# Nanobody design against the toxin RelE

The binder covers a mixed surface on the RelE toxin from Chitinophaga: a helix bearing acidic side chains, lysines and an arginine toward the C-terminus, and partly hydrophobic strands and loops. Nothing here is measured in a lab; structures and outcomes alike are computed.

Target sequence: MTKQNIPIFGARKIDAVTGRIPVRQLSINGIGQLDAFEADLKDTTYLPEYRTLLTYINFYAENGTLPPNKMKDITPGKATVKEYEFRTKHLRVYAIHGKEGKLILLCGYKNTQEKDIRKFRSLKERYFESLQ

Starting nanobody (VHH): QVQLVESGGALVQPGGSLRLSCAASGFTVSDYRSRWYRQAPGKEREWVAGMQEDGSIKSYEDSVKGRFTISRDDARNTVYLQMNSLKPEDTAVYYCNVFDIDFYWGQGTQVTVSS

Numbering is sequential along each chain, with no antibody scheme. Each round changes the reference, the best binder so far, and is compared with it.

## 1. Asp31Glu/Ser59Asn/Tyr104Thr

Consider Asp31Glu/Ser59Asn/Tyr104Thr, which is predicted to leave binding about the same. In CDR1, either acid only grazes target Lys115 and Lys119. In CDR2, Asn59 keeps serine's hydrogen bonds to the target backbone at Ala39 and Asp40, and also reaches that of Lys42. CDR3's Thr104 loses tyrosine's packing on target Gln4, while binder Glu53 gains a salt bridge to target Lys115. Gains and losses may cancel, and the reference stays.

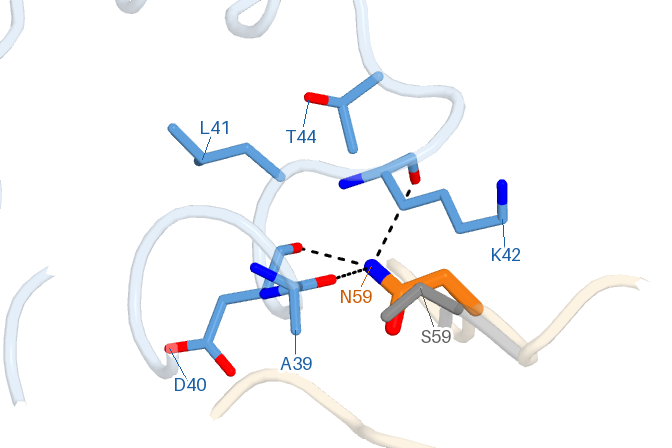
Ser59Asn, with the old side chain gray, the new one orange, and target Ala39, Asp40 and Lys42 blue. Each close-up shows one of several predicted models, with close polar atoms joined by dashes; only those that persist from model to model count as bonds in the text.

## 2. Ile57Tyr/Ser59Phe

Introduced into CDR2, Ile57Tyr/Ser59Phe gives a predicted affinity that is badly compromised, and the binder can no longer be placed reliably. In the reference, Ile57 rests on target Thr44 and Tyr46, and Ser59 bonds to the target backbone. Phenylalanine's side chain cannot make those hydrogen bonds, and the new rings may crowd the site. Neither change is kept.

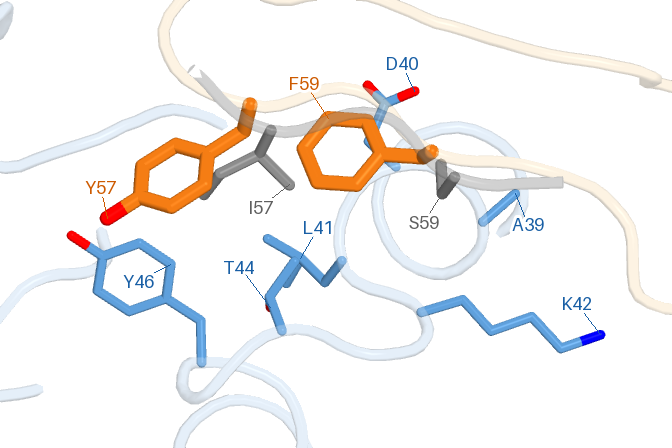
Ser59Phe and Ile57Tyr with target Ala39, Asp40, Thr44 and Tyr46.

## 3. Gln52Ser/Tyr104Asp

For Gln52Ser/Tyr104Asp, the computed effect on binding is favorable. Shortening CDR2's Gln52 gives up its hydrogen bond and packing with target Tyr109, but binder Ile57 now meets that ring, and binder Ser59 settles against target Asp40. Asp104 only skims target Gln4, Ile6 and Asn29. The smaller side chains may let their neighbors sit closer, though neither can be credited alone. This variant becomes the reference.

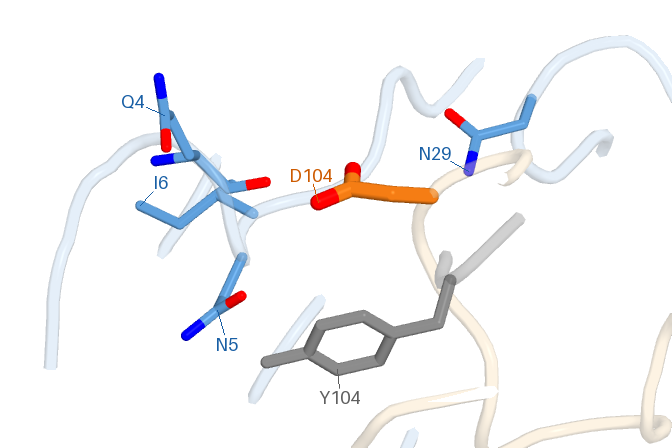
Tyr104Asp with target Gln4, Ile6 and Asn29, the old binder laid onto the new pose.

## 4. Asp31Glu/Arg35Ser

The Asp31Glu/Arg35Ser variant is predicted to lose much of its affinity, and its position on the target becomes uncertain. The reference's Asp31 now pairs with target Lys115 and bonds through its backbone to Lys119. Also in CDR1, Arg35 lies on target Ala36 and forms a salt bridge with Asp40. Serine lacks that reach and charge, so it is the likelier cause, especially as Glu31 was tolerated in round 1. Both changes are dropped.

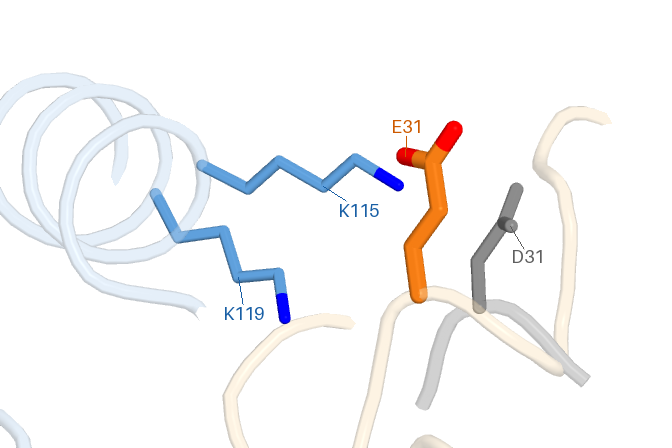
Asp31Glu with target Lys115 and Lys119.

## 5. Arg33Ser/Asp104Tyr

Consider Arg33Ser/Asp104Tyr, which is expected to weaken binding sharply and yields no dependable complex. CDR1's Arg33 lies against target Phe37 and donates a hydrogen bond to the backbone of Cys107, a distance serine probably cannot span. Tyr104 replaces a lightly engaged aspartate and was compatible with the starting complex, so suspicion falls mainly on position 33. The reference stands.

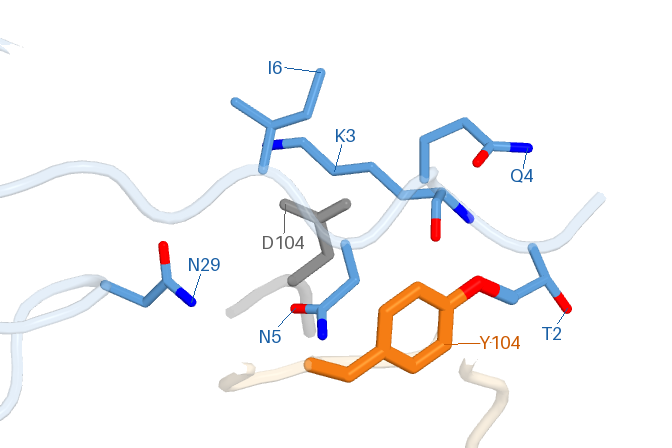
Asp104Tyr with target Gln4, Asn5, Ile6 and Asn29.

## 6. Ser56Ala/Phe103Gln/Asp104Tyr

With Ser56Ala/Phe103Gln/Asp104Tyr in the binder, modelled affinity is reduced. Position 56 in CDR2 makes no lasting contact either way, and CDR3's position 103 keeps its backbone hydrogen bond to target Asn29. Tyr104 now leans on target Asn5, and framework Trp105 on target Asn29. These contacts do not explain the decline, and the changes are not kept.

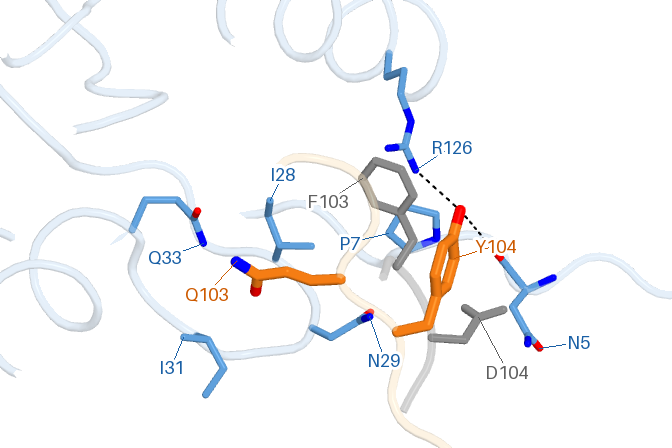
Phe103Gln and Asp104Tyr with target Asn5, Pro7 and Asn29.

## 7. Asp31Asn/Arg33Glu/Phe99His

For Asp31Asn/Arg33Glu/Phe99His, the predicted effect is strongly unfavorable, with no trustworthy binding geometry. Asn31 removes the charge that pairs with target Lys115. Glu33 cannot donate arginine's hydrogen bond to target Cys107 and brings a negative charge near target Asp40. In CDR3, histidine is more polar than the phenylalanine lying on target Gln33 and Leu106. Any of these could contribute, and the reference stays.

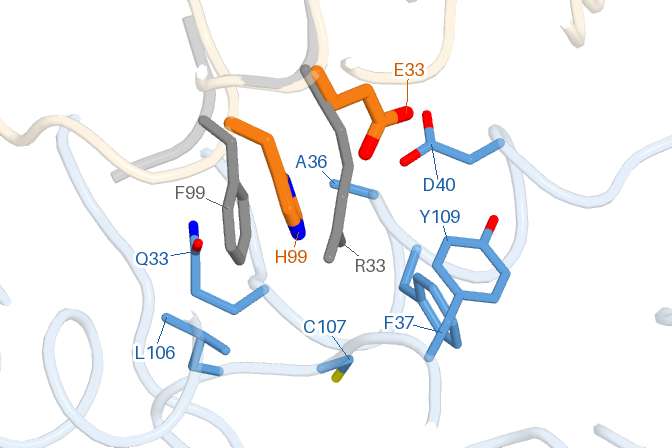
Arg33Glu and Phe99His with target Gln33, Asp40, Leu106 and Cys107, the variant laid onto the earlier design's pose.

## 8. Glu53Trp/Asn97Tyr

The Glu53Trp/Asn97Tyr variant suffers a large drop in predicted affinity and cannot be positioned with confidence. In the reference, CDR2's Glu53 sits near the like-charged target Asp116, and CDR3's Asn97 just brushes target Ile31. Removing a repulsion could help in principle, but one or both bulky rings may not fit. Both changes are dropped.

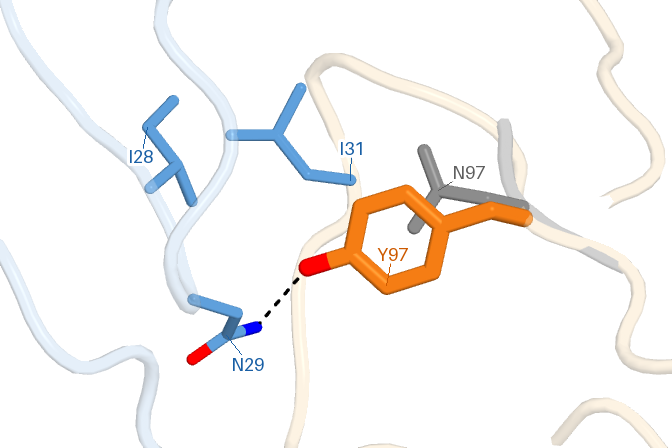
Asn97Tyr with target Ile28, Asn29 and Ile31.

## 9. Arg35Met/Phe99Tyr

Consider Arg35Met/Phe99Tyr, which is computed to worsen binding greatly, leaving the arrangement of the complex unresolved. Methionine retains much of arginine's length but cannot form its salt bridge with target Asp40. Tyr99 adds a hydroxyl to the ring beside target Gln33 and Leu106. The lost charge would fit round 4, although the hydroxyl may also matter. The reference is retained.

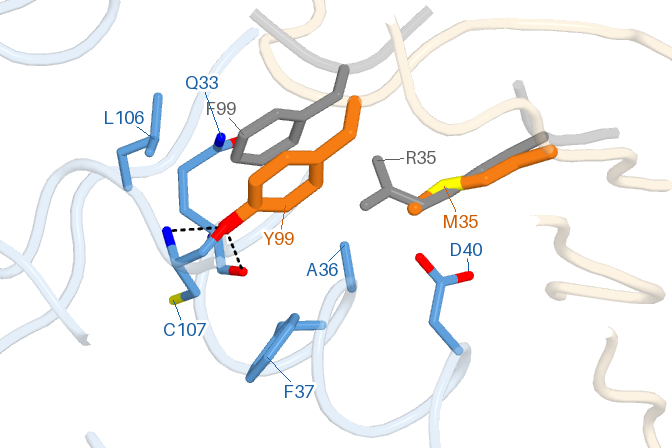
Phe99Tyr and Arg35Met with target Gln33, Ala36, Asp40 and Leu106.

## 10. Arg33Ala/Gly50Ile

Introduced into the binder, Arg33Ala/Gly50Ile gives a far lower expected affinity and no reliable placement. Alanine offers neither arginine's long surface against target Phe37 nor its hydrogen bond to Cys107. CDR2's Gly50 lies just within reach of target Asp40, where a branched hydrophobic side chain could crowd the acid. Neither change goes forward.

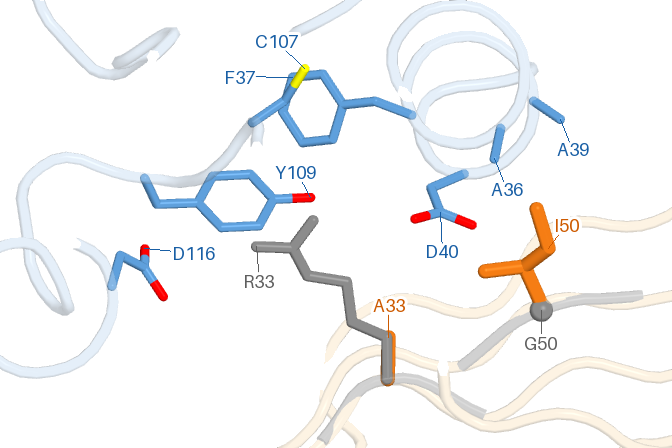
Arg33Ala and Gly50Ile with target Phe37, Asp40 and Cys107, the variant laid onto the earlier design's pose.

## 11. Tyr32Phe/Arg33Ala

For Tyr32Phe/Arg33Ala, the modelled effect on binding is highly unfavorable, and the binder's position is again in doubt. CDR1's Tyr32 rests against target Lys119, and phenylalanine preserves the ring used for that contact. Losing Arg33 and its link to target Cys107 is the more drastic change and the probable cause. The reference stays.

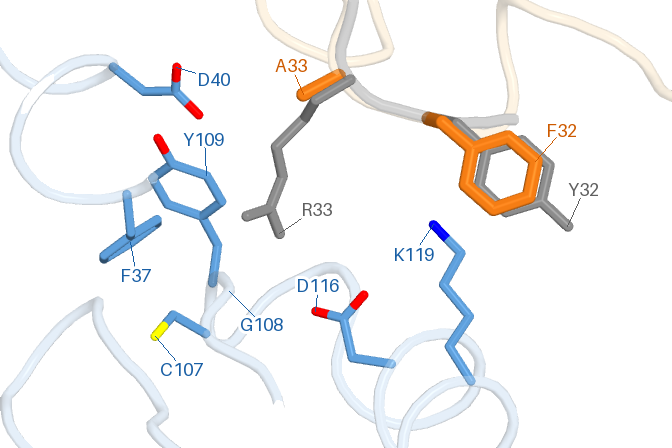
Arg33Ala and Tyr32Phe with target Phe37, Cys107 and Lys119.

## 12. Tyr32Phe/Ile101Gly/Phe103Tyr

The Tyr32Phe/Ile101Gly/Phe103Tyr variant gains predicted affinity. Phe32 still lies against target Lys119, which supports blaming Ala33 in round 11. In CDR3, Gly101 replaces an isoleucine with no stable partner and lightly touches target Pro7, Ile28 and Asn29, while Tyr103 keeps the backbone bond to Asn29. Binder Phe99 and Asp100 stop packing on target Leu106 and Lys119, respectively. Glycine may let the loop settle more comfortably, but its contribution is not isolated. All three changes enter the reference.

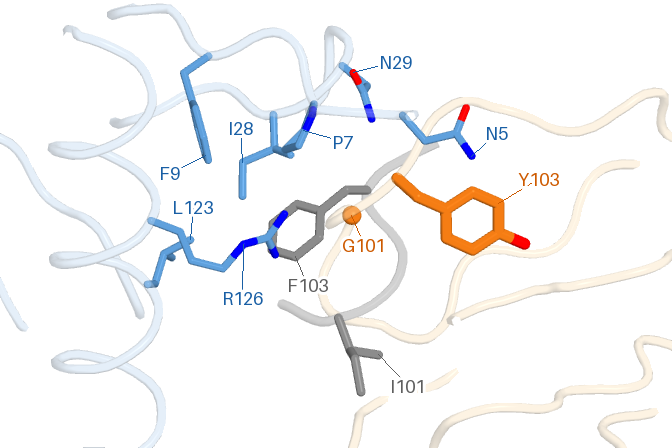
Phe103Tyr and Ile101Gly with target Pro7, Ile28 and Asn29.

## 13. Arg33Ala/Gly101Leu/Tyr103Asp

Consider Arg33Ala/Gly101Leu/Tyr103Asp, which is predicted to impair binding severely and produces no credible complex. The side chain that bonds to target Cys107 is removed, leucine adds bulk where Gly101 approaches the target, and an acid replaces the ring at 103, whose backbone bonds to target Asn29. Earlier rounds suggest that losing Arg33 could be enough. The changes are discarded.

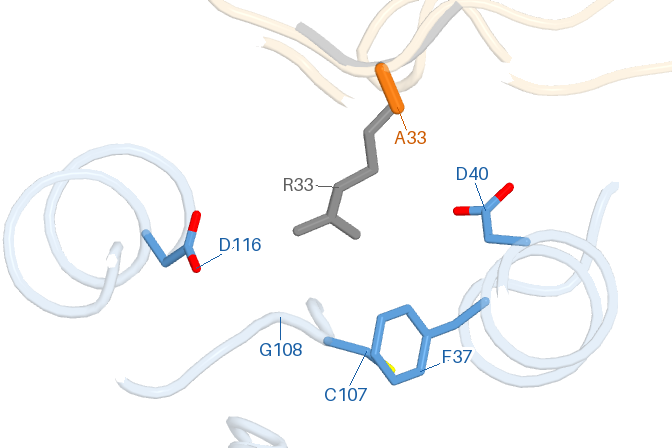
Arg33Ala with target Phe37, Asp40 and Cys107, the variant laid onto the earlier design's pose.

## 14. Arg33Val/Gly101Met

With Arg33Val/Gly101Met in the binder, computed affinity is greatly reduced. Val33 loses the hydrogen bond to target Cys107 and only grazes Asp40, while Met101 finds no steady partner. Binder Phe99 gains packing on target Gln33, but binder Glu53 loses its salt bridge to target Lys119, and Ile57 leaves target Tyr109. The spread of these losses suggests that Arg33 helps seat the neighboring CDR2, though Met101 may share the blame. The reference stands.

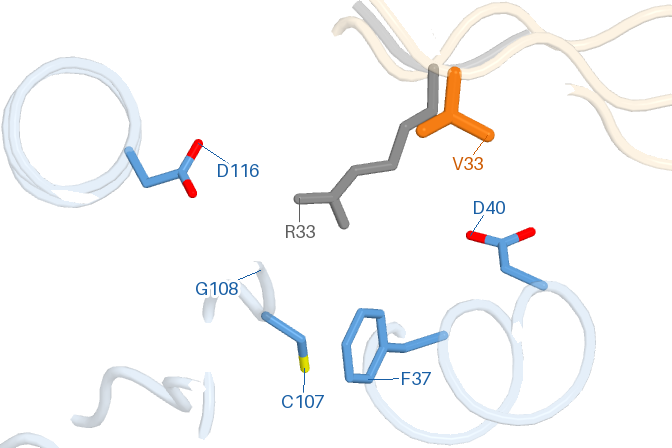
Arg33Val with target Phe37, Asp40 and Cys107.

## 15. Arg33Gly/Tyr103Asn

For Arg33Gly/Tyr103Asn, the expected effect is very unfavorable, with no well-defined binding position. Glycine leaves nothing to reach target Cys107 and may loosen CDR1. Asn103 could in principle keep the backbone bond to target Asn29, as Gln103 did in round 6, so the missing arginine is the stronger suspect. Neither change is kept.

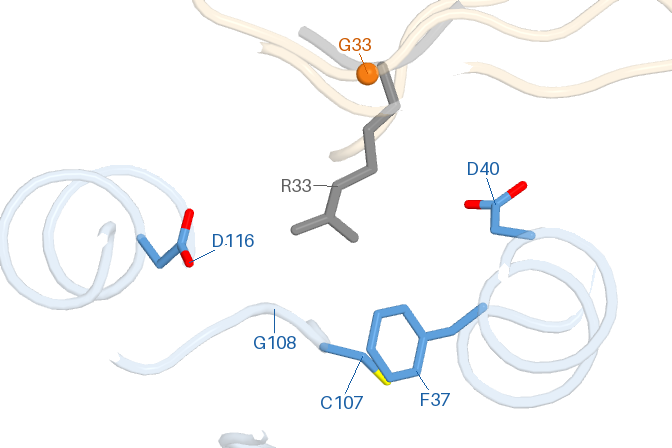
Arg33Gly with target Phe37, Asp40 and Cys107.

## 16. Glu53Gln/Asp102Asn

The Glu53Gln/Asp102Asn variant gains affinity in the prediction. Both acids become amides of similar size. Gln53 trades a salt bridge with target Lys119 for a hydrogen bond and no longer repels target Asp116. In CDR3, Asp102's packing and salt bridge with target Arg126 give way to a hydrogen bond made by the backbone of Asn102. Binder Arg33 also regains the salt bridge to target Asp40 that it had at the start. That pairing and the relieved repulsion may outweigh the lost bridges. This variant becomes the reference.

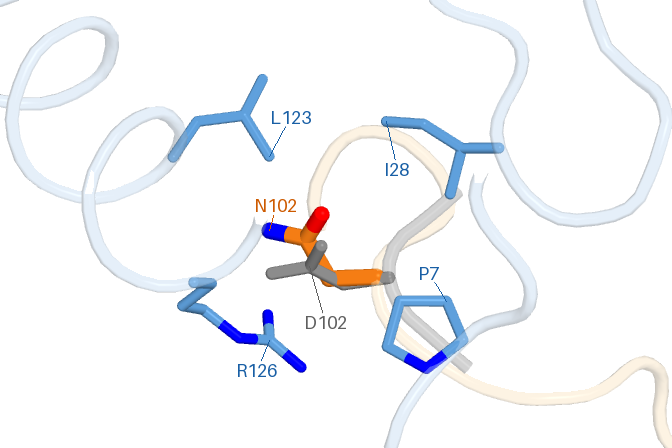
Asp102Asn with target Pro7, Leu123 and Arg126.

## 17. Asn102Asp/Tyr103Phe

Consider Asn102Asp/Tyr103Phe, which is predicted to weaken binding substantially. Asp102 loses the backbone bond to target Arg126 and, without recovering its former salt bridge, merely brushes target Lys3. Phe103 keeps the backbone bond to target Asn29. Both residues were present in earlier references, so their effect seems to depend on context, and the contacts only partly explain so large a drop. The reference stays.

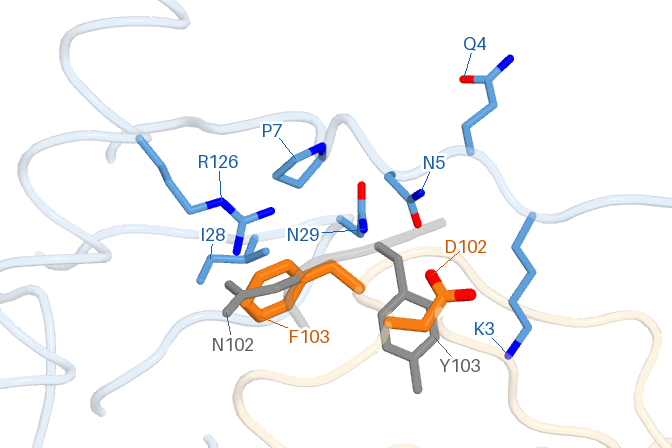
Tyr103Phe and Asn102Asp with target Lys3, Asn29 and Arg126.

## 18. Arg35Lys/Asp100Ser

Introduced into the binder, Arg35Lys/Asp100Ser gives a much weaker predicted affinity and no dependable placement. Lysine keeps the positive charge but lacks the flat guanidinium group with which Arg35 meets target Asp40. CDR3's Asp100 has only slight contact with target Ile28 and Lys119. Together with the serine and methionine variants, this suggests that position 35 needs arginine's shape as well as its charge, although Ser100 could also disturb its loop. Both changes are dropped.

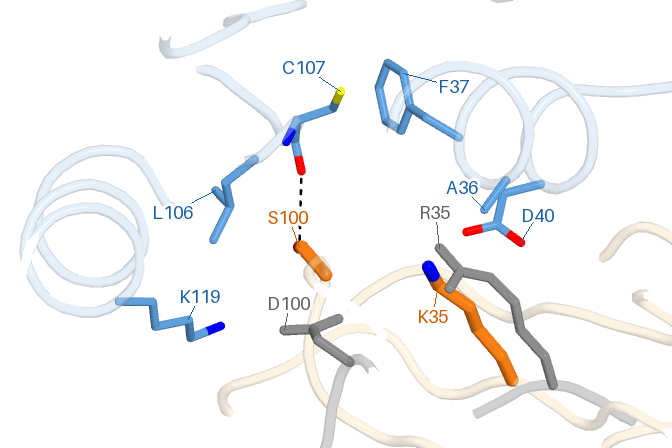
Arg35Lys and Asp100Ser with target Ala36, Asp40 and Lys119.

## Final design

The best design is the reference from round 16, carrying Tyr32Phe/Gln52Ser/Glu53Gln/Ile101Gly/Asp102Asn/Phe103Tyr/Tyr104Asp. Its interface is modelled with confidence, and it is predicted to bind far better than the starting nanobody.

Final sequence: QVQLVESGGALVQPGGSLRLSCAASGFTVSDFRSRWYRQAPGKEREWVAGMSQDGSIKSYEDSVKGRFTISRDDARNTVYLQMNSLKPEDTAVYYCNVFDGNYDWGQGTQVTVSS

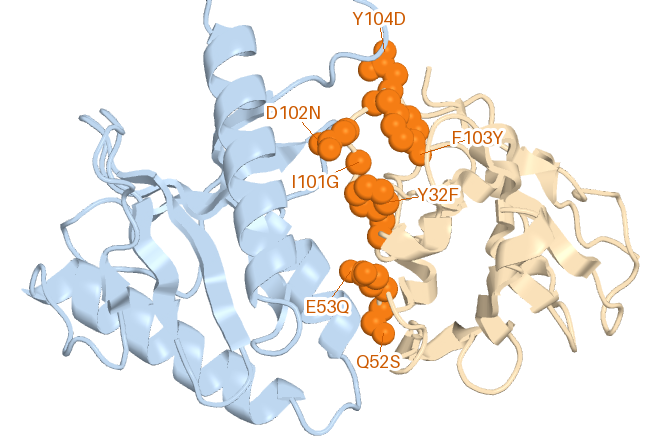
The whole final complex, with the target pale blue, the binder pale orange, and side chains that differ from the start as orange spheres.

## What the predictions favor

The predictions favor arginines at binder positions 33 and 35. Both pair with target Asp40, while Arg33 also bonds to the backbone of target Cys107 and Arg35 lies on target Ala36. Every variant replacing either fares far worse, although each includes other changes.

Around them, the models favor a small polar residue at binder position 59 for the target backbone at Ala39 and Asp40, and a hydrophobic one such as Ile57 against target Tyr46 and Tyr109. Target Lys119 takes a ring at binder position 32 and a neutral amide at 53. In CDR3, the preferred combination is Gly101, Asn102, Tyr103 and Asp104, with backbone bonds to target Arg126 and Asn29.

The framework contributes too, though these positions are untested. Binder Tyr37 and Trp105 cover target Ile31, and binder Trp47 covers target Ala39 and Lys42. Binder Asp62 and Lys65 pair with target Lys42 and Asp43, respectively.

The predictions argue above all against replacing either arginine, even with lysine at 35. More tentatively, they disfavor an acid near target Asp116 and bulky additions at binder positions 50, 53, 57, 59, 97 and 101.